An arginine on one helix of the target, a peptidylprolyl isomerase from a Xanthomonadales bacterium, meets hydrophobic, backbone and acidic groups of the starting nanobody. All structures and binding outcomes here are computed, and no affinity measurement backs them.

Target sequence: MAIFINKVEISDEEIGREMQYHPAETREGAWHSAAQSLVIRQLLLQQAANNGLSADDALNSSSQQEEAVIDQLLEQDVKVPQADTATCRRFYDTHQESFIDKESGQRRAFDEVHEQIRGYIHTKAMRVAVAEYIKALSFEAEIKGFDL

Starting nanobody sequence: QVQLVESGGGLVQAGGSLRLSCAASGRRLIILMMGWFRQAPGKEREIVGAIVLTSGFIYYADSVRGRVTISRDYAQNTVYLQMNSLKPEDTAVYYCAAVSARKPGDFDFGLFFDYWGQGTQVTVSS

Backbone model:
């Protein structure tokens, strides 16, 4: 039951330790979520290394170092344009309850919340774009023992 | 899962300054955004500001605009909230929050931040 990503093994022991971060209704569900997370992490770290990015600490006791490298990779390779004003206004108009000031009972003006809406929409689009980036990496990789 | 730990709160005189820190740790990957929220006694939690980590875009609530600055330490995976010209109305528990790229159930409209810290108290005396 070994998983390999471009000939790099992800062991059952690693998956077992990762399961503590992936609560699920069944053991099989937790295992799958943990394995998926480690596969994705490995894909991203291998791509970062291919781009000349790497963690400074070799002992992997600093997941902060690996997370920083992955953040740098995504910043370089995943670009999402900012939502334009029309898109932000449509969001505002269709979610008016979200913008009622509880203290005054009045709806906050669009201009007061425009930047917040823009950040929200952009971040949701980034989530989609990151998923597509990972999917593309998985198509280019040799993955054995796991269907991503 | 991501663990968020706030620090830097305390008691300060009106007109003073504080710098809050939020360190993100744990085995969770791909944090897309980190934000600061506050909740005063008897009031709803409200956004203070946020930073989109992958682009550097920063936004602030109107109530604090011009008085706060958000910054990050890329190497330490830490986000800061610098607060200046503090007023008694700024008294609240300040929370750090984060958005992850891989949160299950990402179709839940209305859920914006996936993870929250325990909070740090800021008290501004008059």
């Amino acid at each position: 039951m070994a998983i390999f990503i471009n000939k790099v093994e992800i062991s059952d022991e690693e998956i077992g330790r990762e399961m503590q971060y992936h609560p699920a209704e069944t053991r099989e569900g937790a295992w799958h979520s943990a394995a998926q997370s480690l596969v994705i992490r490995q894909l991203l770290l291998q791509q970062a290394a291919n781009n000349g990015l790497s963690a400074d600490d070799a002992l992997n006791s600093s997941s902060q170092q690996e997370e920083a490298v992955i953040d740098q990779l995504l910043e370089q390779d995943v670009k999402v344009p900012q939502a334009d004003t029309a898109t932000c206004r449509r969001f505002y108009d269709t979610h008016q309850e979200s913008f009622i000031d509880k203290e005054s009972g009045q709806r906050r003006a669009f201009d007061e919340v425009h930047e917040q809406i823009r950040g929200y929409i952009h971040t949701k689009a980034m989530r989609v774009a990151v998923a597509e980036y990972i999917k593309a990496l998985s198509f280019e990789a040799e993955i054995k023992g796991f269907d991503l | 899962q991501v663990q968020l730990v706030e620090s830097g709160g305390g008691l300060v005189q009106a007109g003073g300054s504080l710098r809050l820190s939020c360190a993100a740790s744990g085995r969770r990957l791909i944090i897309l955004m980190m934000g600061w929220f506050r909740q005063a006694p008897g009031k709803e939690r409200e956004i203070v500001g946020a930073i989109v980590l992958t682009s550097g875009f920063i936004y602030y609530a109107d109530s604090v605009r011009g008085r706060v600055t958000i910054s990050r330490d890329y190497a330490q995976n830490t986000v800061y909230l610098q607060m200046n010209s503090l007023k008694p109305e700024d008294t609240a528990v300040y929370y750090c929050a984060a958005v992850s790229a891989r949160k299950p159930g990402d179709f839940d409209f209305g859920l914006f931040f996936d993870y929250w810290g325990q909070g740090t108290q800021v008290t501004v005396s008059s």

Numbering is sequential along each chain and follows no antibody scheme. The arginine is target Arg127, which lies against binder Leu32, hydrogen-bonds to the backbone of binder Ser100 and pairs with binder Asp114. All mutations are in the binder, and each design is compared with the working design, the best so far.

## Design 1

F57Y, in CDR2, is expected to hurt binding. Phe57 only grazes target Gln82 and Arg118, whereas tyrosine rests against Gln82. Elsewhere, binder Val52 gains target His122 and binder Arg102 loses target Ile40. These shifts do not clearly explain the result.

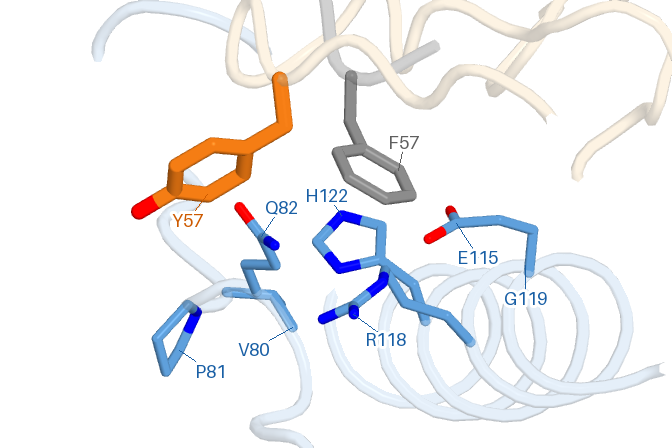
F57Y near target Gln82 and Arg118, with the old side chain in gray, the new one in orange and target residues in blue. In every panel, a dashed line is a polar contact in that particular model; only those that persist from model to model count as bonds in the text.

## Design 2

G26R, V99I, D106S and D114Q together are computed to be highly unfavorable, and no reliable complex is modelled. In CDR3, Val99 lies against target Thr123 and Asp114 pairs with target Arg127. Neutral glutamine cannot keep that salt bridge, a plausible cost, although no mutation is isolated.

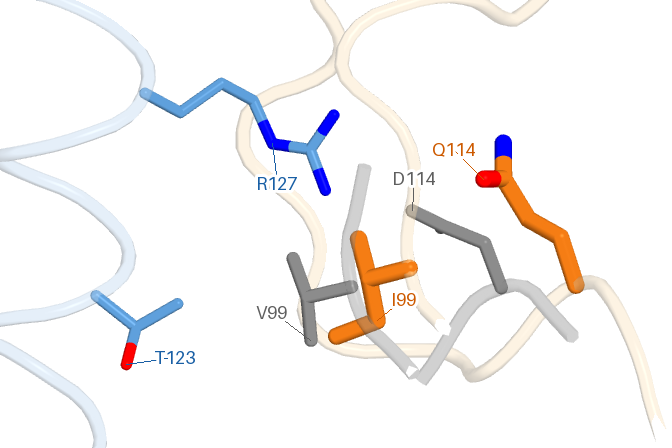
V99I and D114Q with target Thr123 and Arg127.

## Design 3

With L32F, R102G, K103A and D114Y, predicted binding is much weaker and the binder's placement is uncertain. The set enlarges CDR1 Leu32, which fits against target Thr123, Met126 and Arg127, strips the side chain that touches target Ile40, and again removes Asp114's charge. Any of these could contribute.

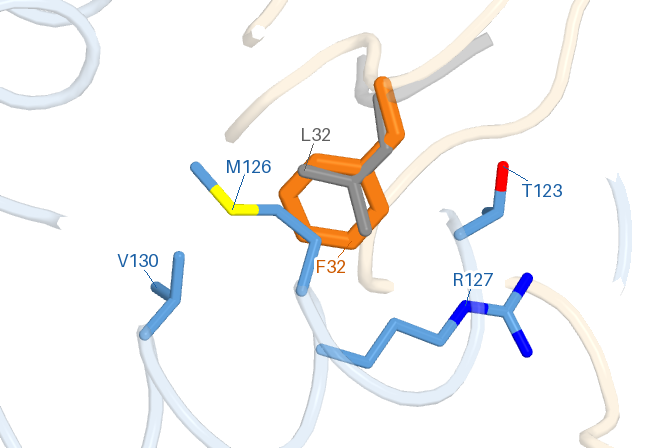
L32F beside target Thr123, Met126, Arg127 and Val130.

## Design 4

S100A, in CDR3, is predicted to destabilize the complex greatly. The backbone hydrogen bond to target Arg127 survives, but binder Arg65, Arg102 and Phe109 lose target Glu115, Ile40 and Phe91, respectively, despite gains in CDR2. The serine hydroxyl may help hold the loop in shape.

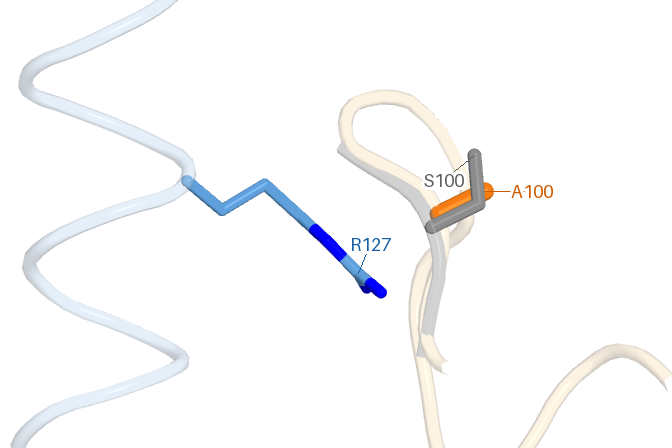
S100A next to target Arg127.

## Design 5

Y59K is expected to reduce affinity sharply, leaving no dependable binding mode. The CDR2 tyrosine lies over target Glu115, Gln116 and Gly119. Glycine leaves a flat patch on a helix that suits a ring, and a flexible lysine probably covers it poorly, even with a glutamate nearby.

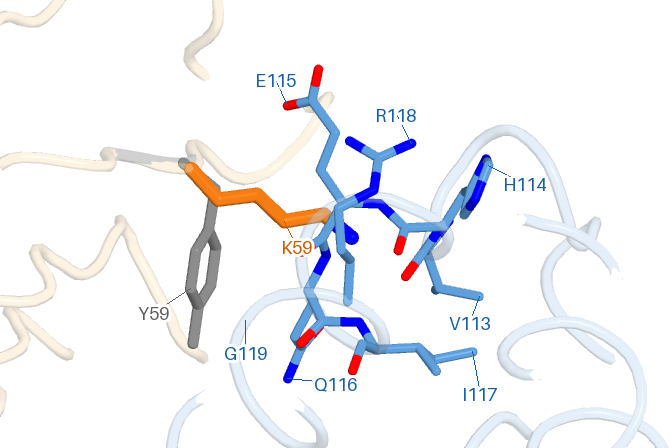
Y59K, laid onto the earlier design's pose, near target Glu115, Gln116 and Gly119.

## Design 6

Y59Q is also computed to be strongly unfavorable, with no trustworthy pose. Both a charged and a neutral replacement fare badly, suggesting that the tyrosine's broad contact with the target helix is what matters.

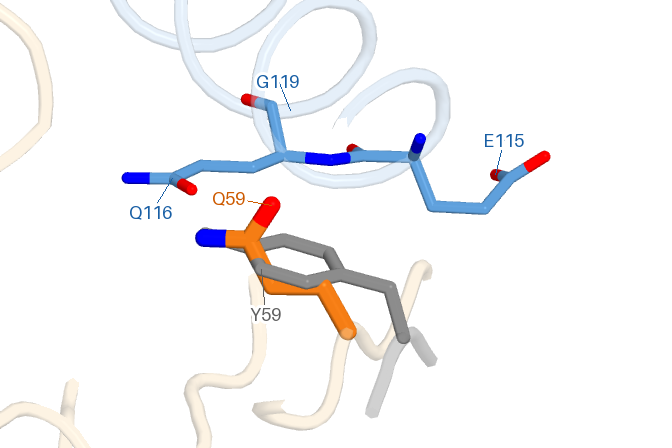
Y59Q with target Glu115, Gln116 and Gly119.

## Design 7

R28V, V52N, T54I and A101P are expected to hurt binding badly. Binder Val28 makes backbone hydrogen bonds to target Arg41 and Glu67, Asn52 bonds to target Thr123, and Ile54 adds target Leu74 to the threonine's contact with Met126. However, binder Tyr74, Val99 and Arg102 lose target Glu75, Thr123 and Ile40. New hydrogen bonds alone do not ensure a better design.

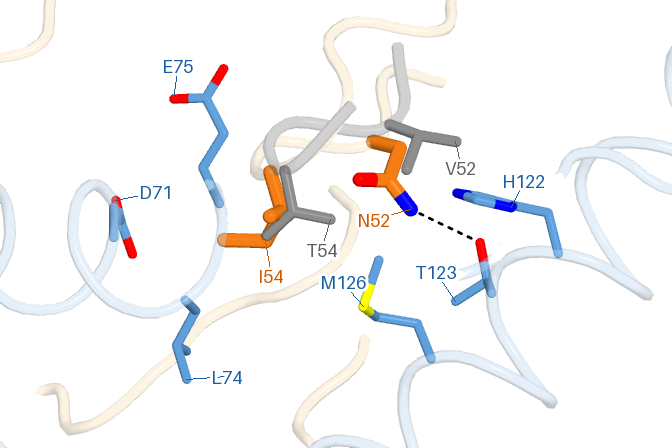
T54I and V52N near target Leu74, Thr123 and Met126.

## Design 8

T54L, in CDR2, is predicted to stabilize the complex. Threonine reaches only target Met126, while leucine also meets Leu74 and Glu75, probably burying more nonpolar surface between the helices. Binder Ile30 shifts from target Leu44 to Leu74, and binder Val52 and Ser55 engage target His122, although Arg102 leaves target Ile40. T54L is carried forward into the working design.

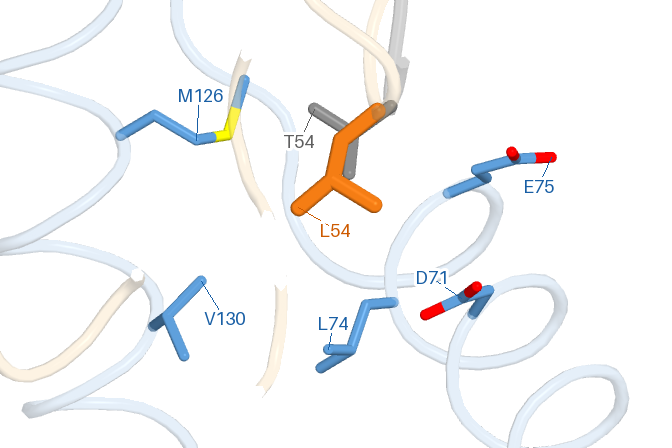
T54L with target Leu74, Glu75 and Met126.

## Design 9

For R27Y, L54N, K103Q and F112I, predicted binding is far weaker. Binder Tyr27 gains target Tyr21 and Ser63, and Gln103 makes a backbone hydrogen bond to target Arg127. But Asn54 retains only target Met126, and Ile112 loses the phenylalanine's hold on target Tyr120 and Thr123. The lost packing may outweigh the gains.

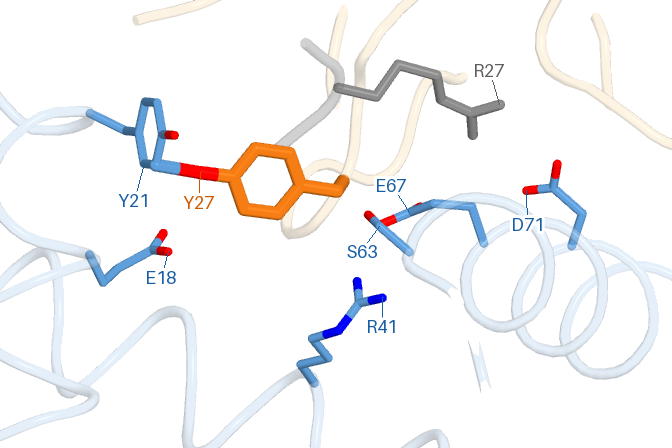
R27Y near target Tyr21, Ser63 and Glu67.

## Design 10

M33E, D106P, F107D and G110K together are expected to enhance affinity. In CDR1, Glu33 replaces methionine's packing against target Gly119 and Thr123 with a hydrogen bond to Thr123. In CDR3, two previously unengaged positions find partners: Asp107 forms a salt bridge with target Lys124, and Lys110 rests against target Ser98. Pro106 makes no lasting contact, and binder Arg102 regains target Ile40.

The polar pairings plausibly help, though the credit cannot be divided. All four mutations join the working design.

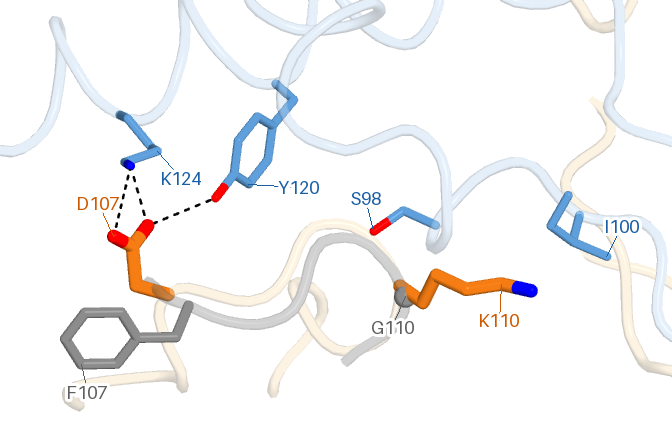
F107D and G110K with target Lys124 and Ser98.

## Design 11

R27K, F57Q, V99H and F112G are predicted to destabilize the complex severely. Binder Gln57 hydrogen-bonds to target Gln82 but gives up Arg118 and Gly119, while His99 adds a bond to target Arg127. Gly112 abandons target Tyr120, Thr123 and Lys124. The new bonds apparently cannot offset the loss of two aromatic rings.

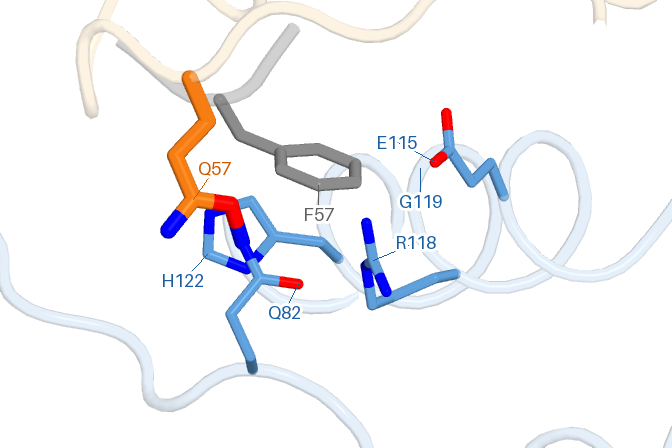
F57Q near target Gln82, Arg118 and Gly119.

## Design 12

R28P, L54R, R102L and L111N leave predicted binding about the same, and the working design stands. Binder Arg54 keeps target Leu74, presumably through its aliphatic stem, but loses Glu75 and Met126, and CDR2 releases target His122. Binder Pro28, Gln1 and Ala101 settle against target Glu67, Tyr21 and Val130, so gains and losses may cancel.

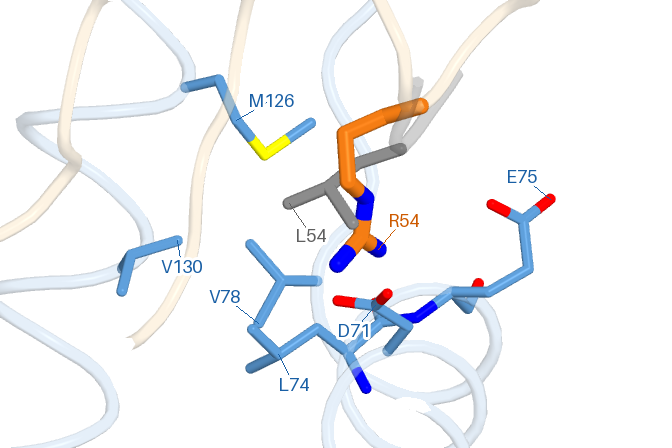
L54R with target Leu74, Glu75 and Met126.

## Design 13

G26N, R28K, L54I and F109S are computed to be very unfavorable. CDR3 Phe109 nestles among target Phe91, Phe99, Gln116, Ile117 and Tyr120, whereas serine merely brushes Tyr120. Binder Lys28 brings its positive charge close to target Arg41, and Ile54 misses target Glu75. Emptying the aromatic pocket is a likely cause, but is not isolated.

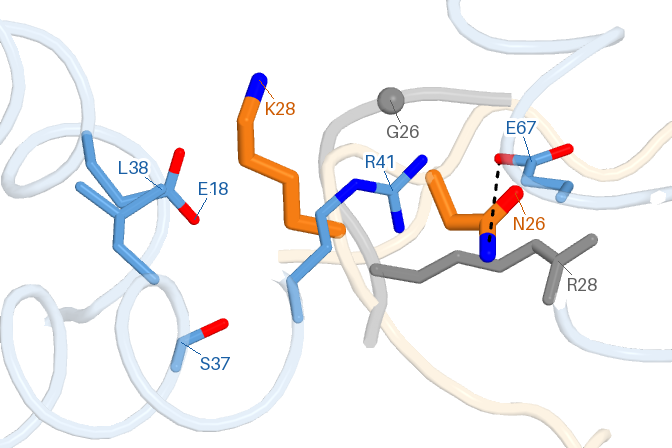
R28K and G26N, with the old binder laid onto the new pose, near target Ser37, Arg41 and Glu67.

## Design 14

R27Y, I58K, F109V and K110Q are expected to reduce affinity substantially. Binder Val109 reaches only Phe91 of the target pocket, and Gln110 loosens the contact with target Ser98. Tyr27 and Lys58 add no firm contact. A hydrophobic side chain at 109 may need to be large as well.

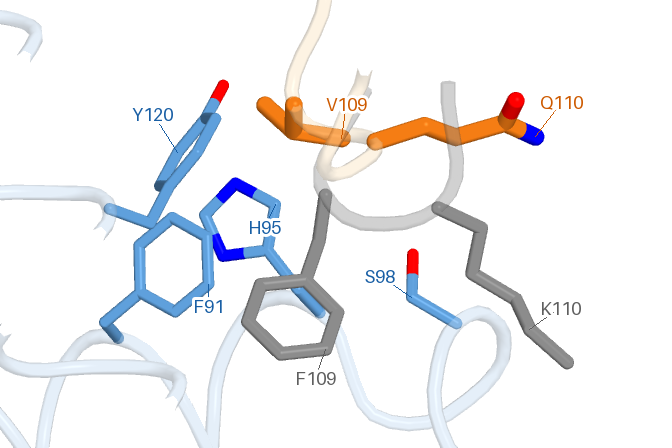
F109V and K110Q, with the old binder laid onto the new pose, near target Phe91, Ser98 and Tyr120.

## Design 15

With R28P alone, predicted binding is weaker. The CDR1 arginine only skims target Arg41 and Glu67, while proline lies against Glu18, Ser37 and Arg41. The added contacts do not explain the decline; proline may constrain the loop unfavorably, with other mutations masking this in design 12.

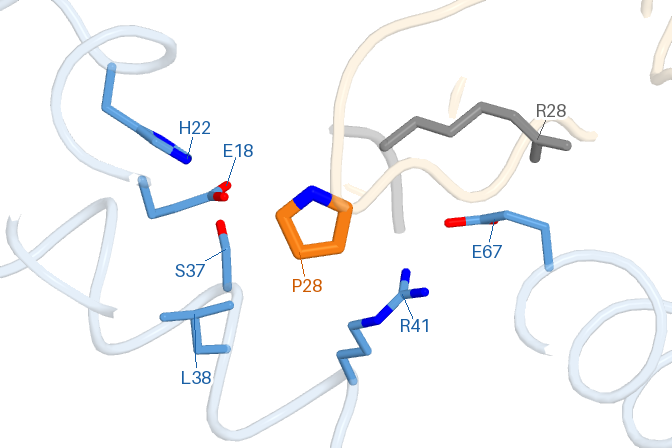
R28P, with the old binder laid onto the new pose, near target Glu18, Ser37 and Arg41.

## Design 16

R27P, R28L, L32M and A101P are expected to hurt binding greatly, and no convincing complex emerges. Of the replaced residues, only Leu32 is firmly engaged, against target Thr123, Met126 and Arg127. Its replacement could be responsible, as could new prolines in CDR1 and CDR3.

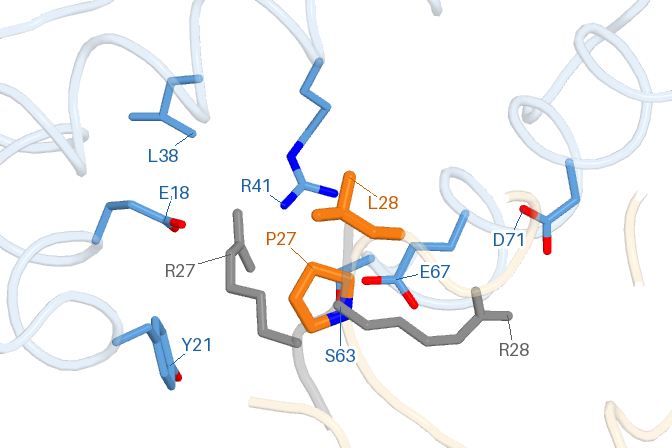
R28L and R27P, laid onto the earlier design's pose, near target Arg41, Ser63 and Glu67.

## Design 17

R102L, in CDR3, is computed to be roughly neutral and is not retained. Leucine keeps the arginine's contact with target Ile40 but drops its hydrogen bond to target Gln36. That bond appears to contribute little.

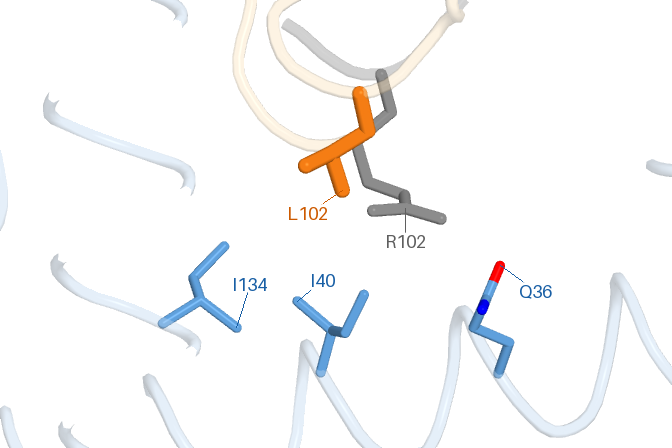
R102L with target Gln36 and Ile40.

## Design 18

L32Y is predicted to destabilize the complex markedly. Tyrosine keeps target Met126 and Arg127 but trades Thr123 for Val130. Binder Ser100 loses its backbone bond to target Arg127, and binder Asp62 and Arg102 lose target Glu112 and Gln36. The larger ring probably displaces the binder from the helix.

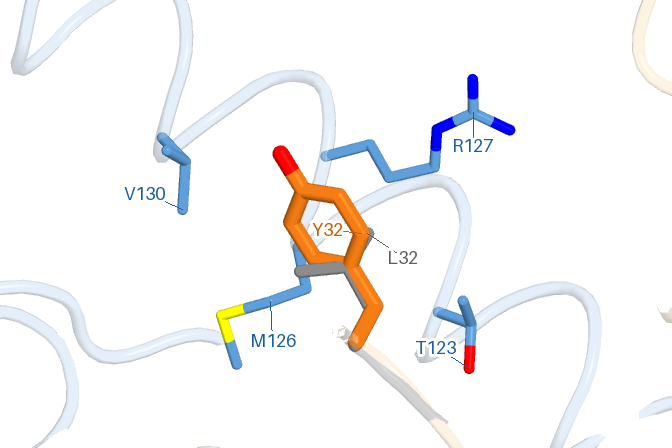
L32Y beside target Thr123, Met126, Arg127 and Val130.

## What the predictions favor

The best design overall is design 10, which carries M33E, T54L, D106P, F107D and G110K. Its modelled interface is confident, and its predicted binding is much stronger than that of the starting nanobody.

Final nanobody sequence: QVQLVESGGGLVQAGGSLRLSCAASGRRLIILEMGWFRQAPGKEREIVGAIVLLSGFIYYADSVRGRVTISRDYAQNTVYLQMNSLKPEDTAVYYCAAVSARKPGPDDFKLFFDYWGQGTQVTVSS

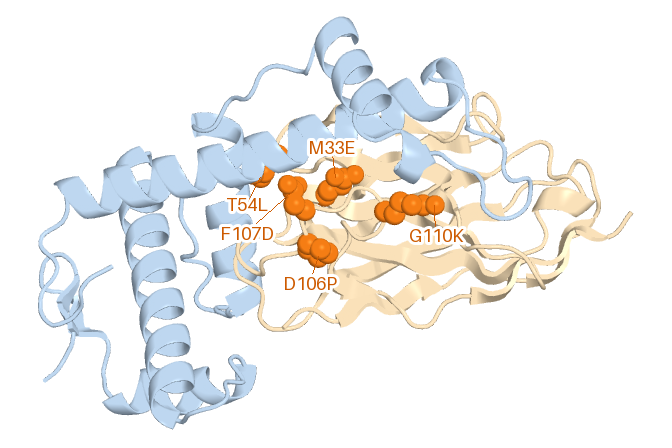
The final complex, with the target in pale blue, the binder in pale orange and side chains that differ from the start as orange spheres.

The predictions favor a binder that closely covers the target helix from Glu115 to Arg127. Single mutations support binder Tyr59 over target Gly119, Leu32 against target Thr123 and Met126, Ser100 beside target Arg127, and Phe57 rather than tyrosine near target Gln82. They also support Leu54, which links target Met126 to Leu74.

Evidence from combined mutations is less direct. It favors large aromatic side chains at binder 109, in the pocket around target Phe91, and at 112, against target Tyr120. It also favors acids at binder 107 and 114, facing target Lys124 and Arg127, with Glu33 bonding to target Thr123 and Lys110 against target Ser98. Binder position 102 accepts arginine or leucine beside target Ile40.

The changes to avoid, on these predictions, are shrinking the aromatic anchors, placing a bulky ring at 32, removing the hydroxyl at 100, introducing proline alone at 28, and trading broad packing for isolated hydrogen bonds.